# Mutating an antibody Fv against a Hymenobacteraceae toxin

The target was a toxin from Hymenobacteraceae, or possibly one domain of it: MPTLKEVEAFLEALHLKLAFQEVHFIYRPEYISAYAELYTWGYPPNELTKIIKELTPENYSEGPIEDTQNIPSKGQLWIFGKKIGPKYKTNSKKKVEYYIKVQIGYENDKIICISFHPSKFAMKYPNLV

The starting Fv, numbered sequentially along each chain, was: VH: QVQLQQSGPEVVKPGASVKMSCKASGYTFTDYAMHWVRQKPGQGLDWIGYINPEDGNTDYDEKFKGKATLTSDTSTSTAYMELSSLRSEDTAVYYCARVLEEGGAWGNFDYWGQGTLVTVSS VL: DIVMTQSPDSLAVSLGERVTMNCKSSQSLNQELLLFKLFAWYQQKPGQSPKLLIYWGSKRASGVPDRFSGSGSGTDFTLTISSVQAEDVAVYYCQQFFDTITFGGGTKLEIK

In silico complex, binder last:
Amino acid sequence: MPTLKEVEAFLEALHLKLAFQEVHFIYRPEYISAYAELYTWGYPPNELTKIIKELTPENYSEGPIEDTQNIPSKGQLWIFGKKIGPKYKTNSKKKVEYYIKVQIGYENDKIICISFHPSKFAMKYPNLV
Amino acid sequence: QVQLQQSGPEVVKPGASVKMSCKASGYTFTDYAMHWVRQKPGQGLDWIGYINPEDGNTDYDEKFKGKATLTSDTSTSTAYMELSSLRSEDTAVYYCARVLEEGGAWGNFDYWGQGTLVTVSS
Amino acid sequence: DIVMTQSPDSLAVSLGERVTMNCKSSQSLNQELLLFKLFAWYQQKPGQSPKLLIYWGSKRASGVPDRFSGSGSGTDFTLTISSVQAEDVAVYYCQQFFDTITFGGGTKLEIK
């Protein structure tokens, strides 16, 4: 379990790098409909980038976790949660808890959003006061 | 049943402004953004922009910034569009439109007004 | 901006014939599955407002007959009418909202 300062340090690094690059979103086939829904709510990739830029330690949920897809690891996976609802259909008031998994690559400092989809489970927020 | 009733046709001179209305019924007006679409004579459809009646937020396609101004009045469930500095190429039918209900996507306009013809004649 | 190019500009067919019309997006192929979900077709009969026909890739809007179907491959999208009826005389517009909201130039369907 990372300390609050470690979560803050990751977010500071993430936000600093977002000043110089776009987020690379991974469009996995099983989640294409979720990304399409976010588009319909007014969240194309540049708006999703703003959501990622606005994450705070209160949004932290899980990680860091080693990226086991590669040997050696490409970077650590950090998981955040945030409730998101339609921008253009505001009085629907239905906000959905989103699972947001991000990585800063060890070798290239690329910001990769591996997951951005509705959470399957109630998420834990260790730093929520 | 959702209905969008638009104001009648307008004939105006170049340089004038026009303000048209779209009165909504059959749903909670503040629950959905109101979109506007232009159709020039014999031509296709151009998205103009939207207004969120709850908070007054708007966004416009780039070519309509400074041309179109969207407002609404929640007490009468009416959206308005004002077109300024009119020129002959602004002659068109202007539609208001609302998206499909829950389960539909933003941009899927299933509810349309009957259109307001604006004629700019010199 | 994503440019939507419809073809042909017009068609004239006999009653009962199968009609196919195309819409092509300028968007990159690496996002084609997402683009298909954010794609729609509209019908506009003479003197009427547009009517939503196909959305969410290939879903028919309420009250749209089974003879209408939508499909896509890559950046190419197709509207098919399996057996044209007299009431199908209209202009058909494709629409995308992947980037902003843009419509194709339309395909006019006429009966011979």

All structures and binding outcomes described here were computed, not measured.

Variant 1. With heavy Asp55Leu and heavy Glu102Tyr, the Fv was predicted to far outperform the starting design. Heavy Asp55 had lacked a stable contact, whereas leucine packed against target Tyr88. Heavy Glu102 had only grazed target Lys89, whereas tyrosine lay against target Pro86, Lys89, Ser92 and Lys94 and made hydrogen bonds involving backbone atoms with target Trp41 and Lys93. The pose shifted: heavy Asp31 and Glu54 gained salt bridges to target Lys89, and light Lys37 left target Ala36. Fuller coverage of the target loop probably helped, though neither mutation was tested alone. This variant became the template, the design on which further mutations were made.

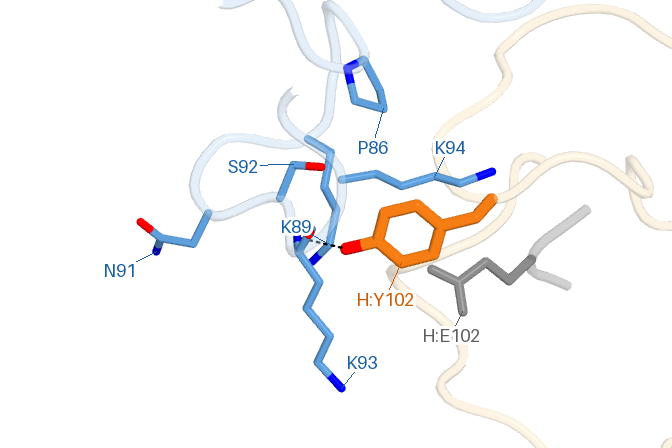
Heavy Glu102Tyr is shown with the old side chain in gray, the new one in orange, and target residues including Pro86, Lys89 and Lys94 in blue. In every panel, a dashed line is a polar contact in that particular model; the text goes by what most predictions agree on, which may be fewer bonds.

Variant 2. The Fv with heavy Gly103Arg was expected to bind far less avidly than the template. The glycine had brushed target Trp41 and Pro86, and with arginine no reliable pose emerged. A long, positive side chain may have been hard to fit beside a lysine-rich target loop. The glycine was kept.

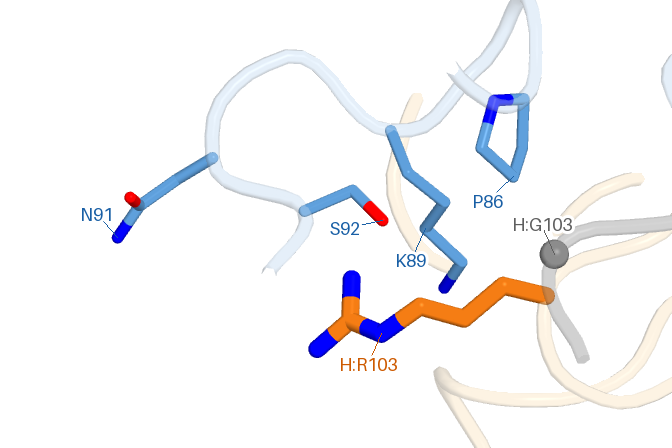
Heavy Gly103Arg is shown with target Pro86, Lys89, Asn91 and Ser92.

Variant 3. The pairing of heavy Asn57Asp and heavy Glu101Ala was modelled as binding far less tightly than the template, and was dropped. Heavy Asn57 had rested on target Tyr88, and heavy Glu101 on target Thr40, close to the like charge of target Glu37. Removing that repulsion might have seemed helpful, but the variant could not be placed with confidence. Lost packing or a new charge beside the target tyrosine could have been responsible.

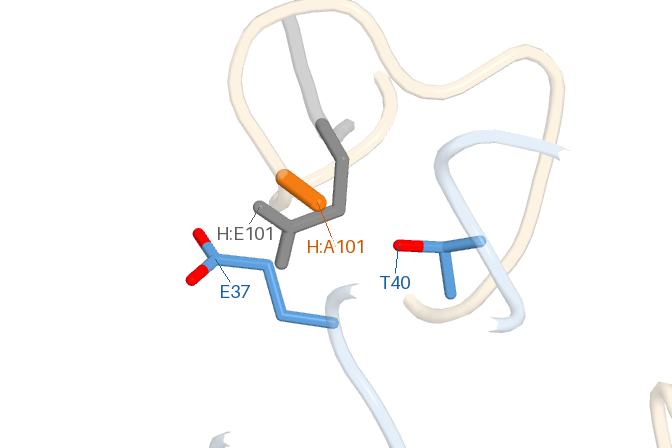
Heavy Glu101Ala is shown with target Glu37 and Thr40.

Variant 4. Given heavy Tyr102Met and light Lys37Leu, the Fv was predicted to bind far less readily, so the template stood. Heavy Tyr102 had spanned the target loop from Pro86 to Lys94, and light Lys37 had leaned on target Ile32. The new pose was uncertain. Methionine lacks tyrosine's flat ring and hydroxyl, a plausible cost, although the light-chain mutation may have contributed.

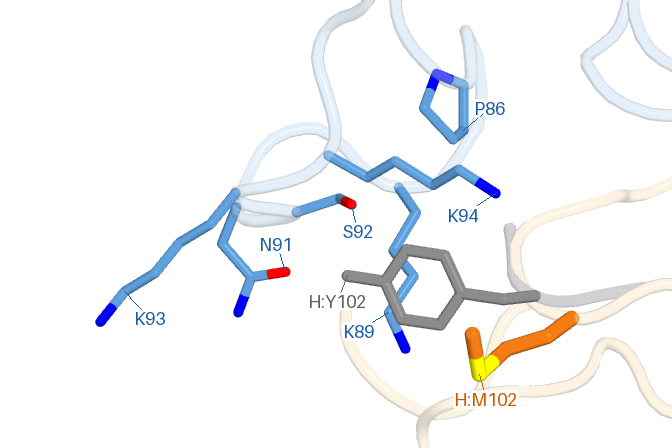
Heavy Tyr102Met is shown with target residues including Pro86, Lys89, Lys93 and Lys94.

Variant 5. For heavy Gly103Phe with heavy Ala105Thr, the computed verdict was a severely impaired binder, and neither mutation was kept. Heavy Gly103 had skimmed target Trp41 and Pro86, while heavy Ala105 had packed against target Tyr88 and shared a backbone-to-backbone hydrogen bond with target Thr40. No dependable pose remained. Together with variant 2, this suggested that this part of CDR-H3 had little room for larger residues.

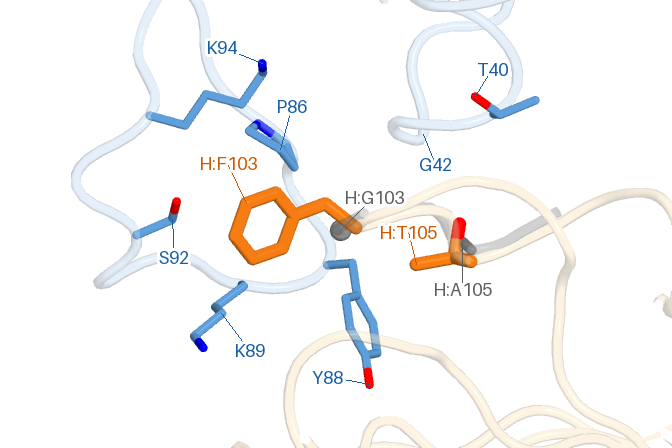
Heavy Gly103Phe and Ala105Thr are shown with target residues including Thr40, Pro86 and Tyr88.

Variant 6. When light Leu38Tyr was introduced, the template remained by far the better predicted binder. The leucine had sat against Ala36 and Tyr39 on a target helix, and the tyrosine variant had no trustworthy pose. A longer, rigid side chain with a polar tip probably fitted this nonpolar patch poorly.

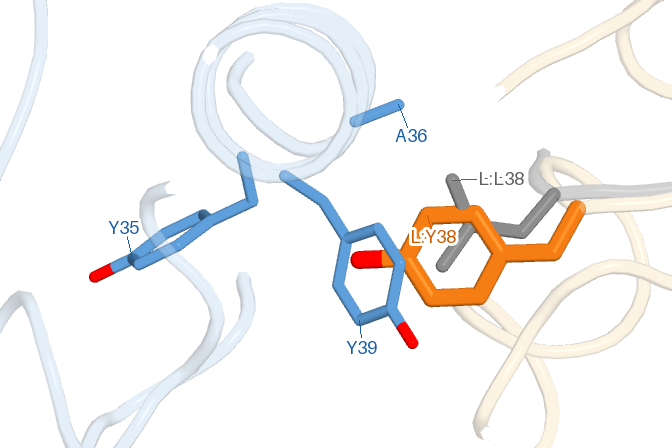
Light Leu38Tyr is shown with target Tyr35, Ala36 and Tyr39.

Variant 7. The Fv with heavy Gly104Ser was expected to bind less avidly than the template, and was set aside. Glycine had made only glancing contact with target Thr40 and Trp41, whereas serine packed against that threonine and hydrogen-bonded to its side chain and backbone. Heavy Glu101 also no longer lay close to target Glu37. However, heavy Tyr102 lost its backbone hydrogen bond to target Trp41. The new bonds may have come at the expense of a loop shape that glycine allowed.

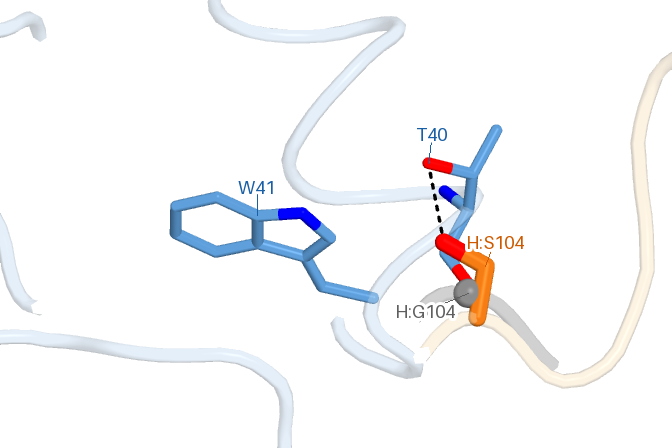
Heavy Gly104Ser is shown with target Thr40 and Trp41.

Variant 8. The combination of heavy Tyr102Asp and heavy Ala105Asn was modelled as binding far less tightly than the template, which was retained. No pose could be trusted. Aspartate removed the ring that had covered the target loop, and asparagine put a larger, polar group where alanine had met target Thr40 and Tyr88. Either could have done the damage, and both positions had figured in earlier losses.

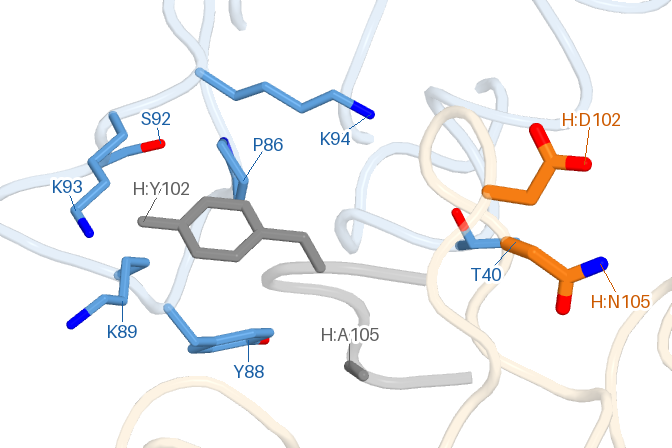
Heavy Tyr102Asp and Ala105Asn are laid onto the template's pose, with target residues including Thr40, Tyr88 and Lys89.

Variant 9. Given heavy Glu54Asp, the Fv was predicted to bind more readily. Aspartate preserved the packing and salt bridge with target Lys89 and the hydrogen bonds to the side chain and backbone of target Thr90, and it added packing against that threonine. Heavy Glu101 was also no longer near the like charge of target Glu37. The shorter acid apparently did the same job with a closer fit. This variant became the template.

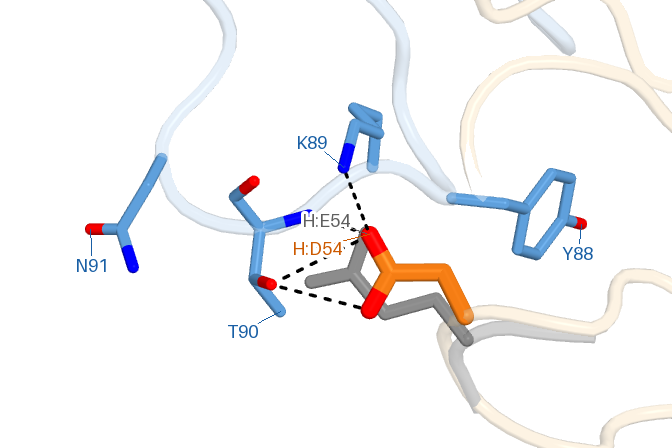
Heavy Glu54Asp is shown with target Tyr88, Lys89, Thr90 and Asn91.

Variant 10. For light Leu34Arg with light Phe97Tyr, the computed verdict was an impaired binder, leaving the template unchanged. Light Leu34 had nestled among target Tyr27, Ile32, Tyr35 and Ala36, but arginine found no lasting contact. Light Phe97 had packed against target Thr40, while tyrosine only grazed target Tyr39 and Thr40. CDR-L1 contacts were redistributed, with light Gln31 and Leu33 losing partners and light Leu35 and Phe36 gaining them. A charged residue probably suited this hydrophobic patch poorly, though its effect was not isolated.

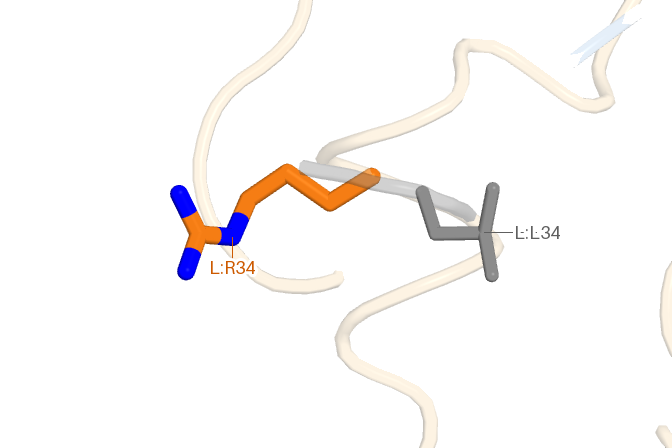
Light Leu34Arg is shown with the template laid onto the new pose and no target residue near enough to draw.

Variant 11. When light Leu34Ile and light Leu38Phe were introduced, the template remained the better predicted binder. Isoleucine held on to target Tyr27 and Ile32 but lost target Tyr35 and Ala36. Phenylalanine kept leucine's partners, target Ala36 and Tyr39, while light Phe97 lost its packing against target Thr40. Both mutations preserved hydrophobic character, so side-chain shape seemed to matter along this helix as well.

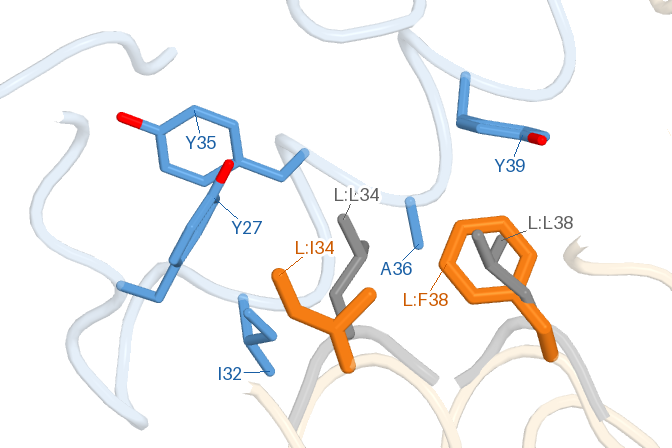
Light Leu34Ile and Leu38Phe are shown with target Tyr27, Ile32, Tyr35, Ala36 and Tyr39.

Variant 12. The Fv with heavy Ala33Phe and heavy Trp106Val was expected to bind more avidly than the template. Heavy Ala33 had no stable contact by this stage, whereas phenylalanine reached target Tyr88. Heavy Trp106 had shared a backbone hydrogen bond with target Thr40, whereas valine only brushed target Tyr39 and Thr40. Heavy Asp31 gained packing against target Lys89, while heavy Asn52 and Asn57 stopped packing against target Tyr88, as did light Phe97 against target Thr40. The new aromatic contact may have outweighed these losses, but the two mutations were not separated. Both entered the template.

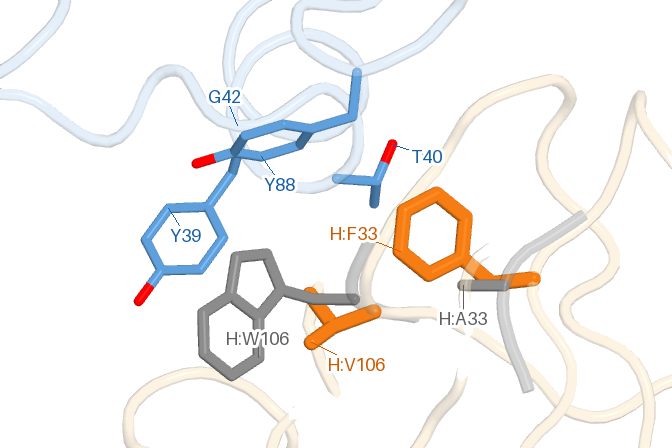
Heavy Trp106Val and Ala33Phe are shown with target Tyr39, Thr40, Gly42 and Tyr88.

Variant 13. The pairing of heavy Gly104Leu and light Lys37Tyr was modelled as binding far less tightly than the template, and was discarded. The glycine had lightly touched target Thr40 and Trp41, the lysine had rested on target Ile32, and the variant gave no convincing pose. As in variant 7, a need for glycine at heavy position 104 was plausible, though the tyrosine could also have hurt.

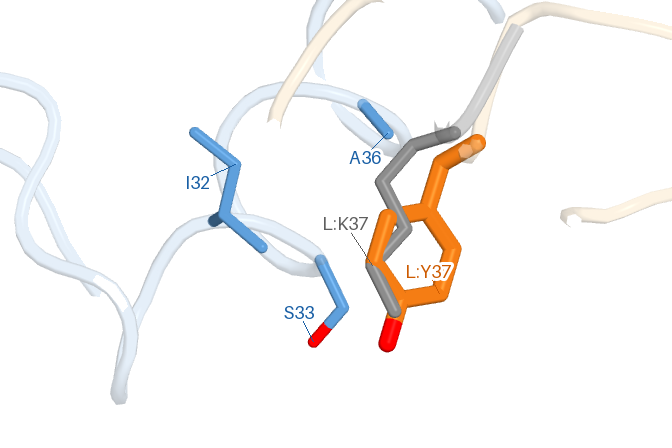
Light Lys37Tyr is shown with target Ile32, Ser33 and Ala36.

Variant 14. Given heavy Val106Asn, the Fv was predicted to bind far less readily, so valine stayed. The pose became unreliable, which valine's faint contacts with target Tyr39 and Thr40 did not explain. Since both tryptophan and valine had been tolerated, a hydrophobic residue here may have supported the shape of CDR-H3.

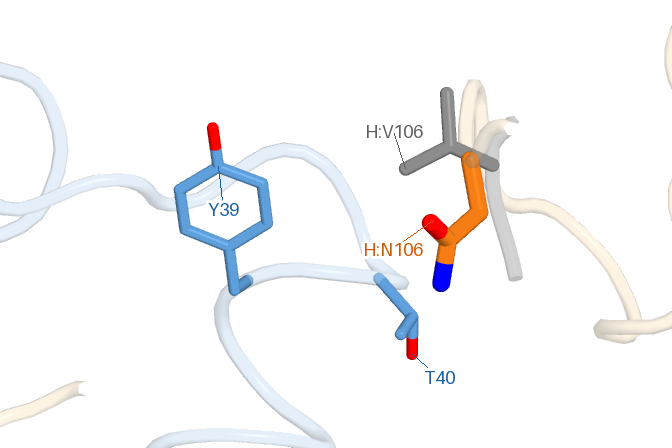
Heavy Val106Asn is shown with target Tyr39 and Thr40.

Variant 15. For light Leu29Ser, the computed verdict was a roughly equivalent binder. Neither residue made a persistent contact with the target, which probably explained why so different a side chain mattered so little. The template kept its leucine.

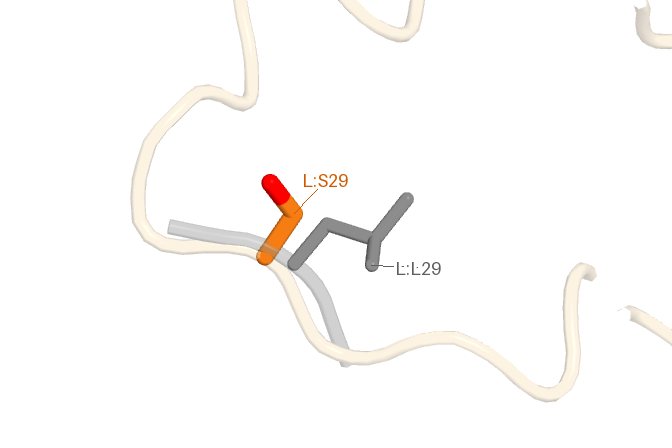
Light Leu29Ser is shown with no target residue near enough to draw.

Variant 16. When heavy Asp31Thr and light Phe97Leu were introduced, the template remained much the better predicted binder. Heavy Asp31 had packed against target Lys89 and formed a salt bridge with it, but neutral threonine scarcely reached it. At light position 97, faint contact with target Tyr39 and Thr40 shrank to Tyr39 alone. Heavy Asp54 lost its packing against target Thr90, and heavy Tyr102 lost its packing against target Lys89 and its bond to the target Lys93 backbone. A new hydrogen bond from light Gln31 to target Tyr27 did not compensate. Losing the charge probably loosened the network around target Lys89, although neither mutation was tested alone.

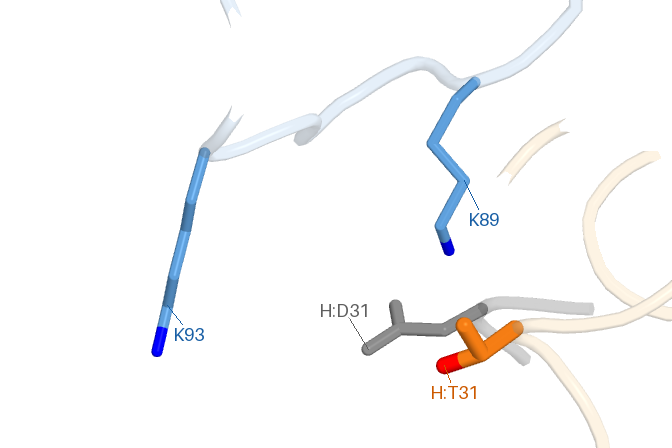
Heavy Asp31Thr is shown with target Lys89 and Lys93.

The best design was variant 12, predicted to bind far better than the starting Fv. It carried heavy Ala33Phe, Glu54Asp, Asp55Leu, Glu102Tyr and Trp106Val, with the light chain unchanged.

Its sequence was: VH: QVQLQQSGPEVVKPGASVKMSCKASGYTFTDYFMHWVRQKPGQGLDWIGYINPDLGNTDYDEKFKGKATLTSDTSTSTAYMELSSLRSEDTAVYYCARVLEYGGAVGNFDYWGQGTLVTVSS VL: DIVMTQSPDSLAVSLGERVTMNCKSSQSLNQELLLFKLFAWYQQKPGQSPKLLIYWGSKRASGVPDRFSGSGSGTDFTLTISSVQAEDVAVYYCQQFFDTITFGGGTKLEIK

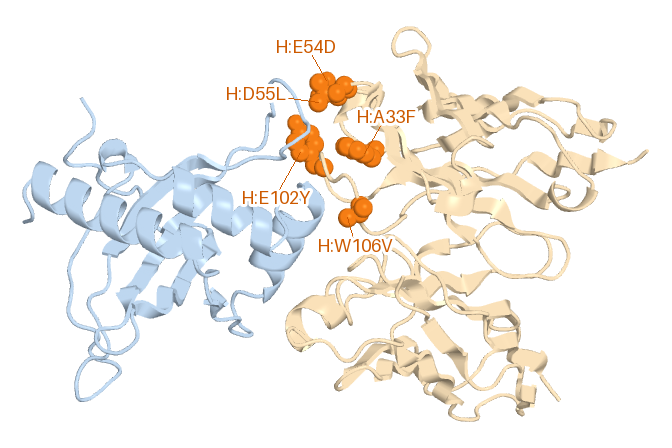
The final complex is shown with the target in pale blue, the Fv in pale orange, and side chains that differ from the start as orange spheres.

At the target loop from Pro86 to Lys94, the predictions favored a mix of charge and packing. That meant acids at heavy positions 31 and 54 for target Lys89, with aspartate preferred at 54, hydrophobic residues at heavy 33 and 55 for target Tyr88, and tyrosine at heavy 102 lying across the loop. In the rest of CDR-H3 they favored glycines at heavy 103 and 104, a small alanine at heavy 105 bonding through its backbone to target Thr40, and a nonpolar residue at heavy 106. Along the target helix from Ile32 to Thr40, they favored the original leucines at light 34 and 38, accompanied by light Leu33, Lys37, Trp56 and Phe98.

Several of these preferences rested on paired mutations. With that caution, the predictions argued against adding bulk at heavy 103 to 105, replacing heavy Tyr102, removing an acid beside target Lys89, placing a polar residue at heavy 106, or changing the charge or shape of light Leu34 and Leu38.